The starting design was a 73-residue minibinder modelled against a bacterial EAL domain-containing protein. All structures and binding effects described here were inferred by computation, not observed in experiments.

Target sequence: MALNKNDRTLDAITNLYRAAYYLSLESKETGLNFLQKAKKILGDKIKLDVNKIRKQGEDNYLYWAEKILDEYKRLKTKLS

Starting design: MSERERVRKALIFKIGITHLMFSIEDELAERGRVSEEVLREFLDDFRRELKMLGLTDEEIRRLVDEFLRAVSQ

The two are predicted to dock like this:
């Protein structure tokens, strides 16, 4: 059984994966909600500007989904 | 198919393969090995995810085969 602290960190990192997933489906609000959940736990460890992403139009969903996936990979490697 | 859809499908694959690789890594860290049964379960989840995201059965088969070749190294 995983520790509660590790569960929160792993869940927060997984929320970046979920954010990328839902943005690739063009589900902006769901994707942004997961991104915000990740930011709440990980704070400055996430190097993406969440407010900038929120202001973007629908034309940029796939671009930001890829950037969020890159951040997920970086943090998964760094914090595992 | 449009350029946007091609990019979307490529990104969906990257998302799925990233999750699959980390699932394998987590299993190795926890149990020291990945049994054939557990690997099959991870691959079944990967196929299901890709299908829900709109890839065709042919696209999924090709991607799973490519992955299996890559990890057999």
């Amino acid at each position: 059984m995983a520790l509660n602290k590790n569960d929160r960190t792993l869940d927060a990192i997984t929320n970046l994966y979920r954010a990328a997933y839902y943005l690739s489906l063009e589900s902006k609000e769901t994707g942004l909600n997961f991104l915000q959940k990740a930011k709440k736990i990980l704070g400055d460890k996430i190097k993406l500007d969440v407010n900038k992403i929120r202001k973007q139009g629908e034309d940029n969903y796939l671009y930001w989904a890829e950037k969020i996936l890159d951040e997920y990979k970086r943090l998964k490697t760094k914090l595992s | 198919m449009s350029e946007r859809e091609r990019v979307r499908k490529a990104l969906i694959f990257k998302i799925g393969i990233t999750h699959l690789m980390f699932s394998i890594e987590d299993e190795l860290a926890e149990r020291g090995r990945v049994s054939e049964e557990v690997l099959r379960e991870f691959l079944d989840d990967f196929r299901r995810e890709l299908k829900m995201l709109g890839l065709t059965d042919e696209e999924i088969r090709r991607l799973v085969d490519e992955f299996l070749r890559a990890v057999s190294q």

The binder's first helix lay across a largely helical surface of the target. Along it, Leu11, Ile15, Thr18, His19 and Phe22 formed a strip against target residues including Tyr17, Tyr21, Leu62, Leu69 and Tyr72, and Arg8 rested on the target's Ser24 and Leu62. Binder Arg4, Lys14 and Asp26 made salt bridges with target Glu26, Glu66 and Lys76, respectively. From the second helix, Glu49 and Leu53 reached the target patch formed by Tyr17, Tyr21 and Leu25. This was the first working design, meaning the best so far and the basis for the next mutation.

## Round 1: position 15

Mutating isoleucine 15 to glutamine in the first helix reduced predicted binding. The isoleucine had sat among the target's Tyr17, Ala20, Tyr21 and Leu69, and the variant could not be placed reliably. A polar amide was probably a poor match for this hydrophobic site.

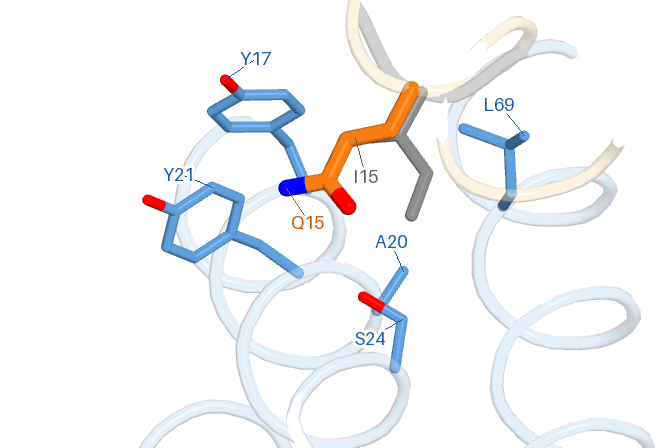
Isoleucine 15 (gray) to glutamine (orange), laid onto the earlier pose, with target Tyr17, Ala20, Tyr21 and Leu69 in blue. Throughout, dashed lines are the polar contacts of just the one model drawn; some don't hold up in repeat predictions, and the text doesn't count them.

## Round 2: position 14

Changing the neighbouring lysine 14 to isoleucine lowered predicted affinity. The lysine had paired with target Glu66, which an uncharged side chain cannot do. Loss of that salt bridge was the likely cause, although the variant's binding geometry remained uncertain.

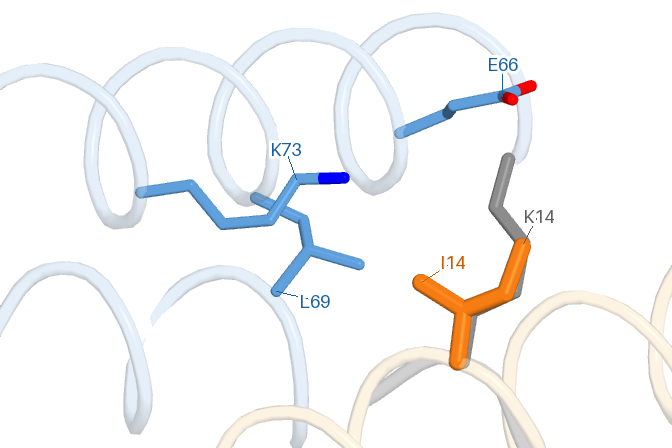
Lysine 14 to isoleucine, laid onto the earlier pose, with target Glu66, Leu69 and Lys73.

## Round 3: position 18

The mutation of threonine 18 to glutamate was predicted to diminish binding. The threonine had fitted against target Leu69, Tyr72 and Lys73, and no dependable model of the new complex emerged. Despite the nearby lysine, a longer, charged side chain may have been hard to accommodate beside the leucine and the aromatic ring.

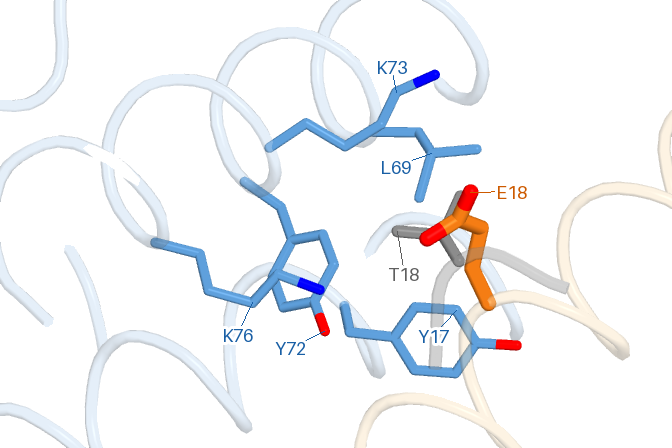
Threonine 18 to glutamate, with target Leu69, Tyr72, Lys73 and Lys76.

## Round 4: position 11

Converting leucine 11 to valine gave what was expected to be a weaker binder. The leucine had reached from the first helix to target Ser24, Leu62, Ala65 and Glu66. The variant's placement was unresolved, but valine is shorter and less favorable in a helix, and plausibly could not fill the same space.

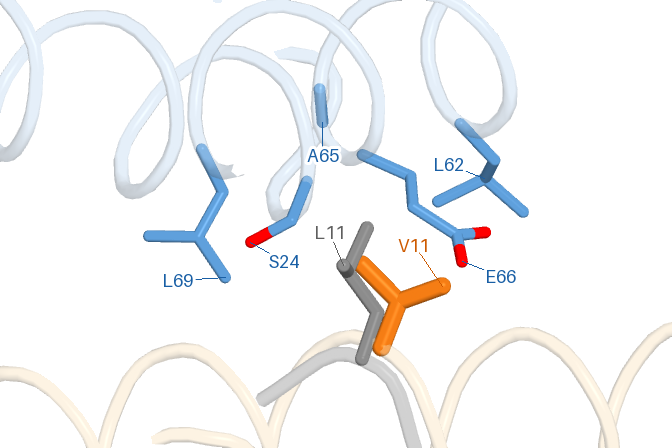
Leucine 11 to valine, with target Ser24, Leu62, Ala65 and Glu66.

## Round 5: position 11

Mutating leucine 11 to lysine reduced predicted binding. Lysine could in principle have paired with target Glu66, yet the variant found no convincing position on the target. Together with the valine result, this suggested that the site needed both reach and hydrophobicity. The starting design remained the working design.

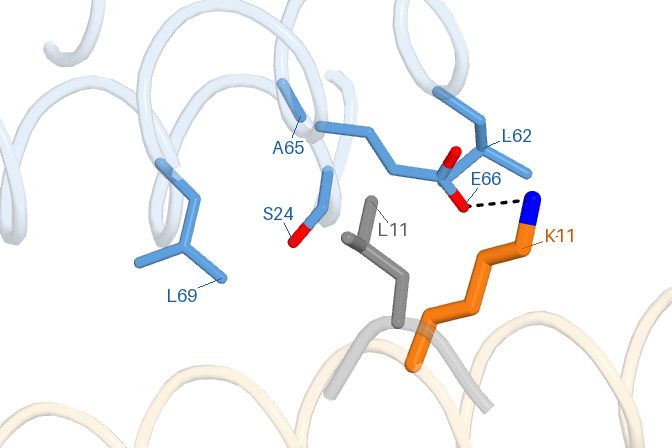
Leucine 11 to lysine, with target Ser24, Leu62, Ala65 and Glu66.

## Round 6: position 49

Changing glutamate 49 to proline in the second helix greatly improved predicted binding, and the variant became the working design. The glutamate had hydrogen-bonded to target Tyr17 and leaned on Tyr21, whereas proline kept only the Tyr21 contact. Elsewhere, binder His19 gained a hydrogen bond to target Tyr72. Binder Ile12 and Met52 settled against target Leu25, while Leu53 left both Tyr21 and Leu25.

Proline often disrupts helices, but here its nonpolar ring may have suited the tyrosine better than a carboxylate did. Its constrained backbone may also have helped reseat the binder.

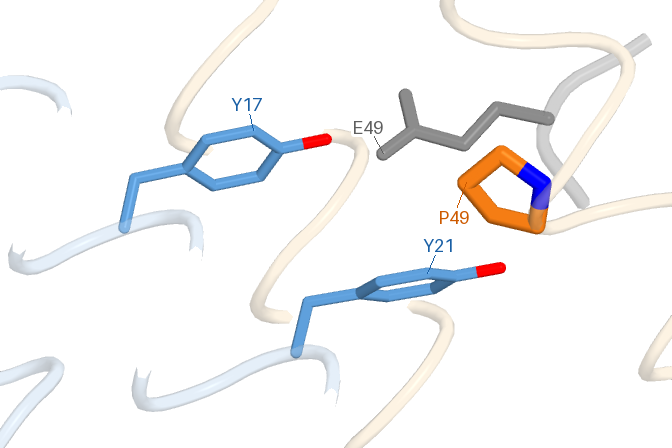
Glutamate 49 to proline, with target Tyr17 and Tyr21.

## Round 7: position 16

Mutating glycine 16 to glutamine in the first helix left predicted binding essentially unchanged, and the mutation was not kept. Glycine had made no consistent contact, while glutamine hydrogen-bonded to target Tyr17 and lay against Tyr17 and Tyr21. Losses elsewhere may have offset these gains: binder Arg4 gave up a hydrogen bond to the backbone of target Glu58, and binder Leu11 parted from target Ser24.

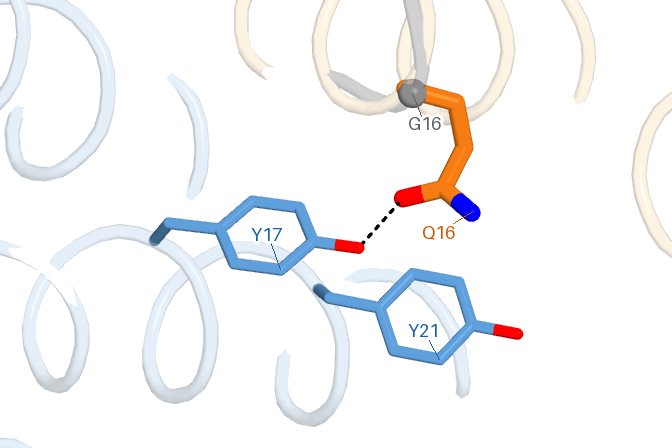
Glycine 16 to glutamine, with target Tyr17 and Tyr21.

## Round 8: position 12

Shortening isoleucine 12 to valine made predicted affinity much higher, and the mutation was carried forward. The isoleucine had pressed against target Leu25 from the first helix, whereas valine only grazed Tyr21, Ser24 and Leu25. Binder Leu53 also replaced Met52 against Leu25. A slightly smaller side chain may have relieved crowding, but the contacts alone did not explain so large a gain.

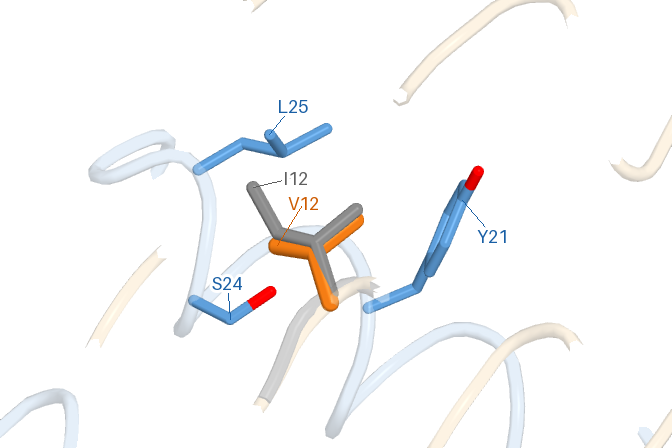
Isoleucine 12 to valine, with target Tyr21, Ser24 and Leu25.

## Round 9: position 12

Shortening valine 12 to alanine sharply reduced predicted binding, so valine stayed. Alanine made similarly faint contact with target Tyr21, Ser24 and Leu25, and binder Met52 took the place of Leu53 against Leu25 again. The three residues tried suggested a narrow size preference, with isoleucine perhaps too bulky and alanine too small to support the surrounding packing.

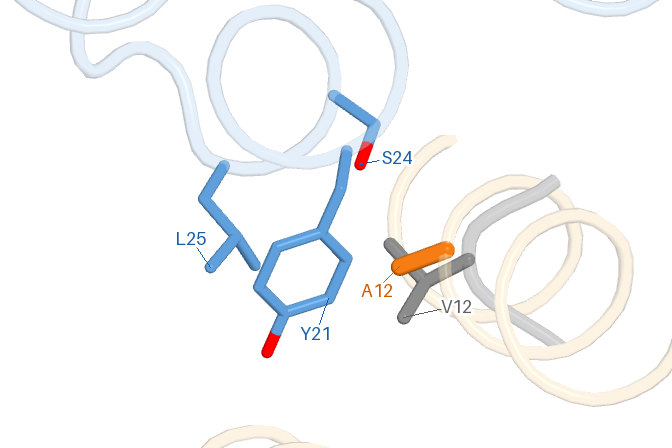
Valine 12 to alanine, with target Tyr21, Ser24 and Leu25.

## Round 10: position 45

The mutation of aspartate 45 to glutamate in the second helix was predicted to diminish binding and was set aside. The aspartate had brushed target Tyr21, and the longer glutamate brushed Tyr17 instead. Binder Met52 again displaced Leu53 at target Leu25. With the charge conserved and the direct contacts marginal, the cause was unclear.

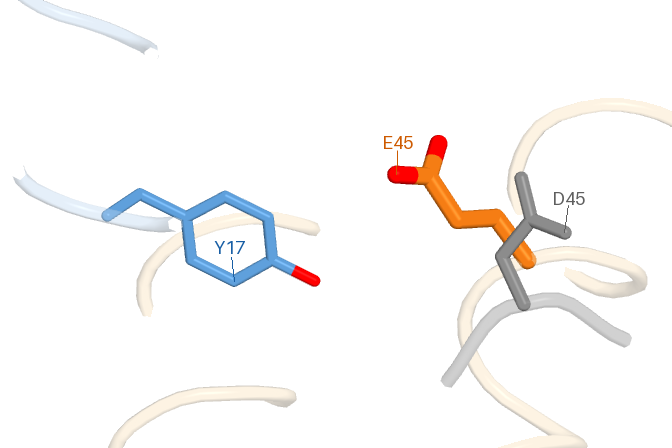
Aspartate 45 to glutamate, with target Tyr17.

## Round 11: position 16

Mutating glycine 16 to glutamine, now with Val12 in the binder, improved predicted binding and gave a new working design. As before, glutamine added a hydrogen bond to target Tyr17 and packing against Tyr17 and Tyr21. This time, binder Arg8 and Leu11 both lost their packing against target Ser24. The designs in rounds 7 and 11 differed only at position 12, so the value of the glutamine appeared to depend on the residue one helical turn away.

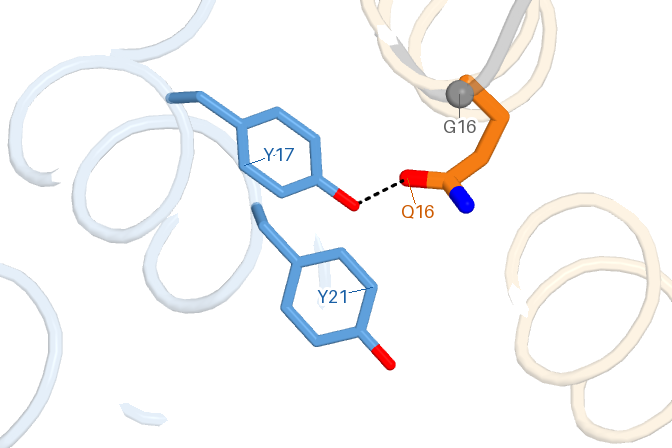
Glycine 16 to glutamine, shown beside target Tyr17 and Tyr21.

## Round 12: position 49

Predicted affinity was lower after the change of proline 49 to aspartate, and proline was retained. Its packing against target Tyr21 dwindled to a glancing contact with aspartate. Binder Leu53 left target Leu25, although binder Leu11 and Val12 gained contact with target Ser24. Both acidic residues tried at position 49 had fared worse than proline, consistent with a preference for a compact, uncharged group beside the tyrosine ring.

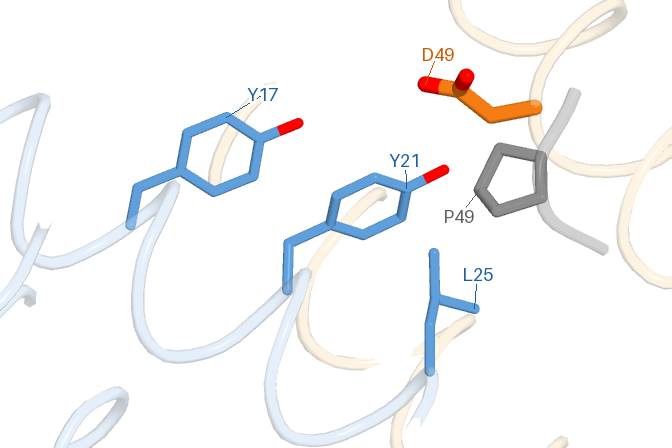
Proline 49 to aspartate, with target Tyr17, Tyr21 and Leu25.

## Round 13: position 19

The variant that changed histidine 19 to tyrosine in the first helix was expected to be a much weaker binder and was dropped. The histidine had rested on target Tyr17 while hydrogen-bonding to Tyr72. The larger tyrosine met target Thr14 and Tyr17 but lacked that bond. Binder Arg8 also lost a salt bridge with target Glu26, and new packing of Arg8, Leu11 and Val12 against target Ser24 evidently did not compensate.

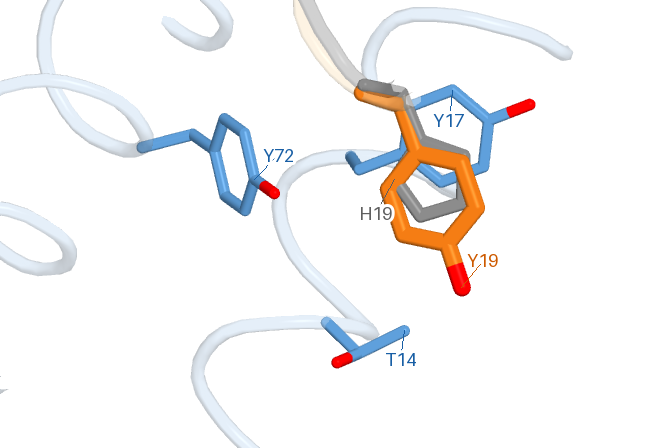
Histidine 19 to tyrosine, with target Thr14, Tyr17 and Tyr72.

## Round 14: position 19

Mutating histidine 19 to isoleucine greatly reduced predicted binding, leaving the working design as it was. Isoleucine lay against target Tyr17 and Tyr21, but its side chain could not hydrogen-bond to Tyr72. Target Tyr17 also lost its contact with binder Ile15 and its hydrogen bond with Gln16, and binder Arg8 lost a hydrogen bond to the backbone of target Ser24. Both replacements removed the link to Tyr72, suggesting that histidine's compact, polar ring mattered more here than hydrophobic surface.

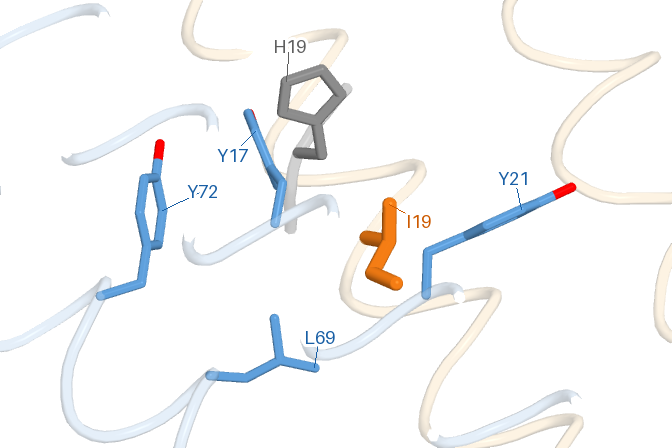
Histidine 19 to isoleucine, with target Tyr17, Tyr21, Leu69 and Tyr72.

## Round 15: position 15

Changing isoleucine 15 to tyrosine made predicted affinity far lower, and isoleucine was kept. No trustworthy arrangement of the complex was obtained. The space between target Tyr17, Ala20, Tyr21 and Leu69 was probably too tight for a phenol ring. Taken with the glutamine result, this pointed to a need for a nonpolar side chain of moderate size.

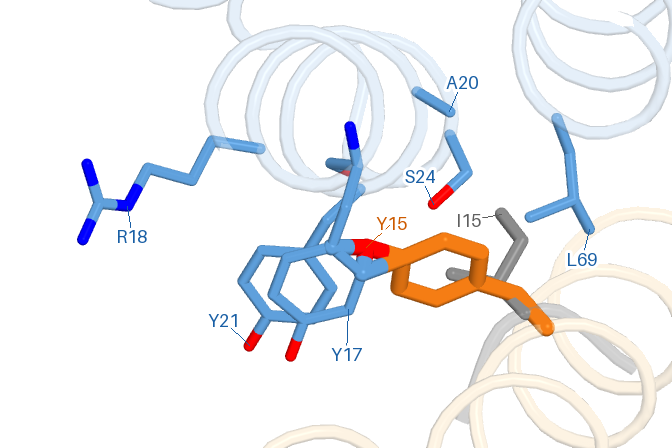
Isoleucine 15 to tyrosine, with target Tyr17, Ala20, Tyr21 and Leu69.

## Round 16: position 53

The mutation of leucine 53 to glycine in the second helix was predicted to boost binding and was adopted. The leucine had rested on target Leu25, whereas glycine only skimmed Tyr21 and Leu25. Binder Arg8 and Leu11 regained packing against target Ser24, and Val12 closed onto target Tyr21. In exchange, Arg8 lost its salt bridge with target Glu26, and Gln16 its contact with Tyr21. Removing the side chain may have let the first helix sit more snugly.

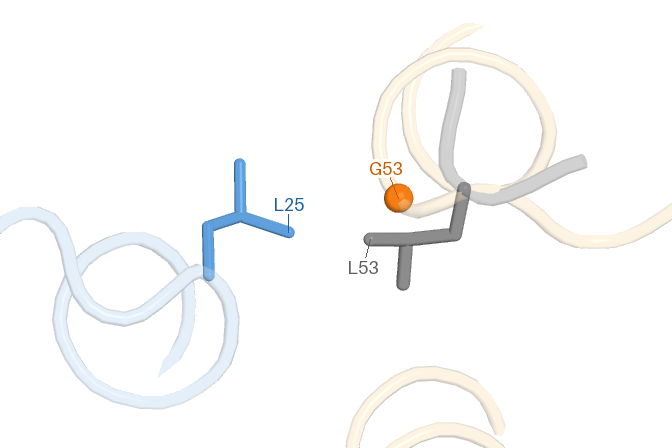
Leucine 53 to glycine, with the old binder laid onto the new pose beside target Leu25.

## The final design

The best design overall came from round 16 and carried four mutations: isoleucine 12 to valine, glycine 16 to glutamine, glutamate 49 to proline and leucine 53 to glycine. Its predicted affinity was far higher than that of the starting design, and its interface was modelled with confidence.

Final design: MSERERVRKALVFKIQITHLMFSIEDELAERGRVSEEVLREFLDDFRRPLKMGGLTDEEIRRLVDEFLRAVSQ

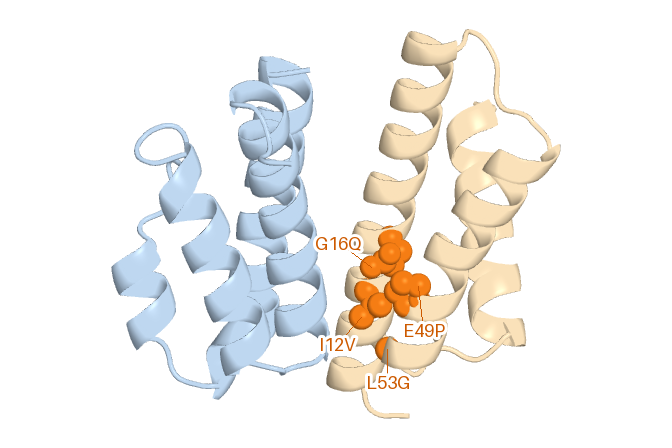
The final complex, with the target in pale blue, the binder in pale orange and side chains that differ from the start as orange spheres.

Against this target, the predictions favored an interface carried by the binder's first helix. Its core called for a long hydrophobic leucine at 11, a medium-sized nonpolar isoleucine at 15 and a small, uncharged threonine at 18. The preferred polar links joined binder Lys14 to target Glu66, His19 to target Tyr72 and, with valine at 12, Gln16 to target Tyr17. Binder Arg4, Arg8, Phe22 and Asp26 extended the interface but were never varied.

Near the target's Tyr21 and Leu25, the predictions favored compact binder residues: valine at 12, proline at 49, where the final model added a backbone hydrogen bond to Tyr21, and glycine at 53. They argued against valine or lysine at 11, a larger or smaller residue at 12, loss of the charge at 14, polar or bulky groups at 15, acids at 18 or 49, loss of the hydrogen bond at 19, and lengthening the aspartate at 45.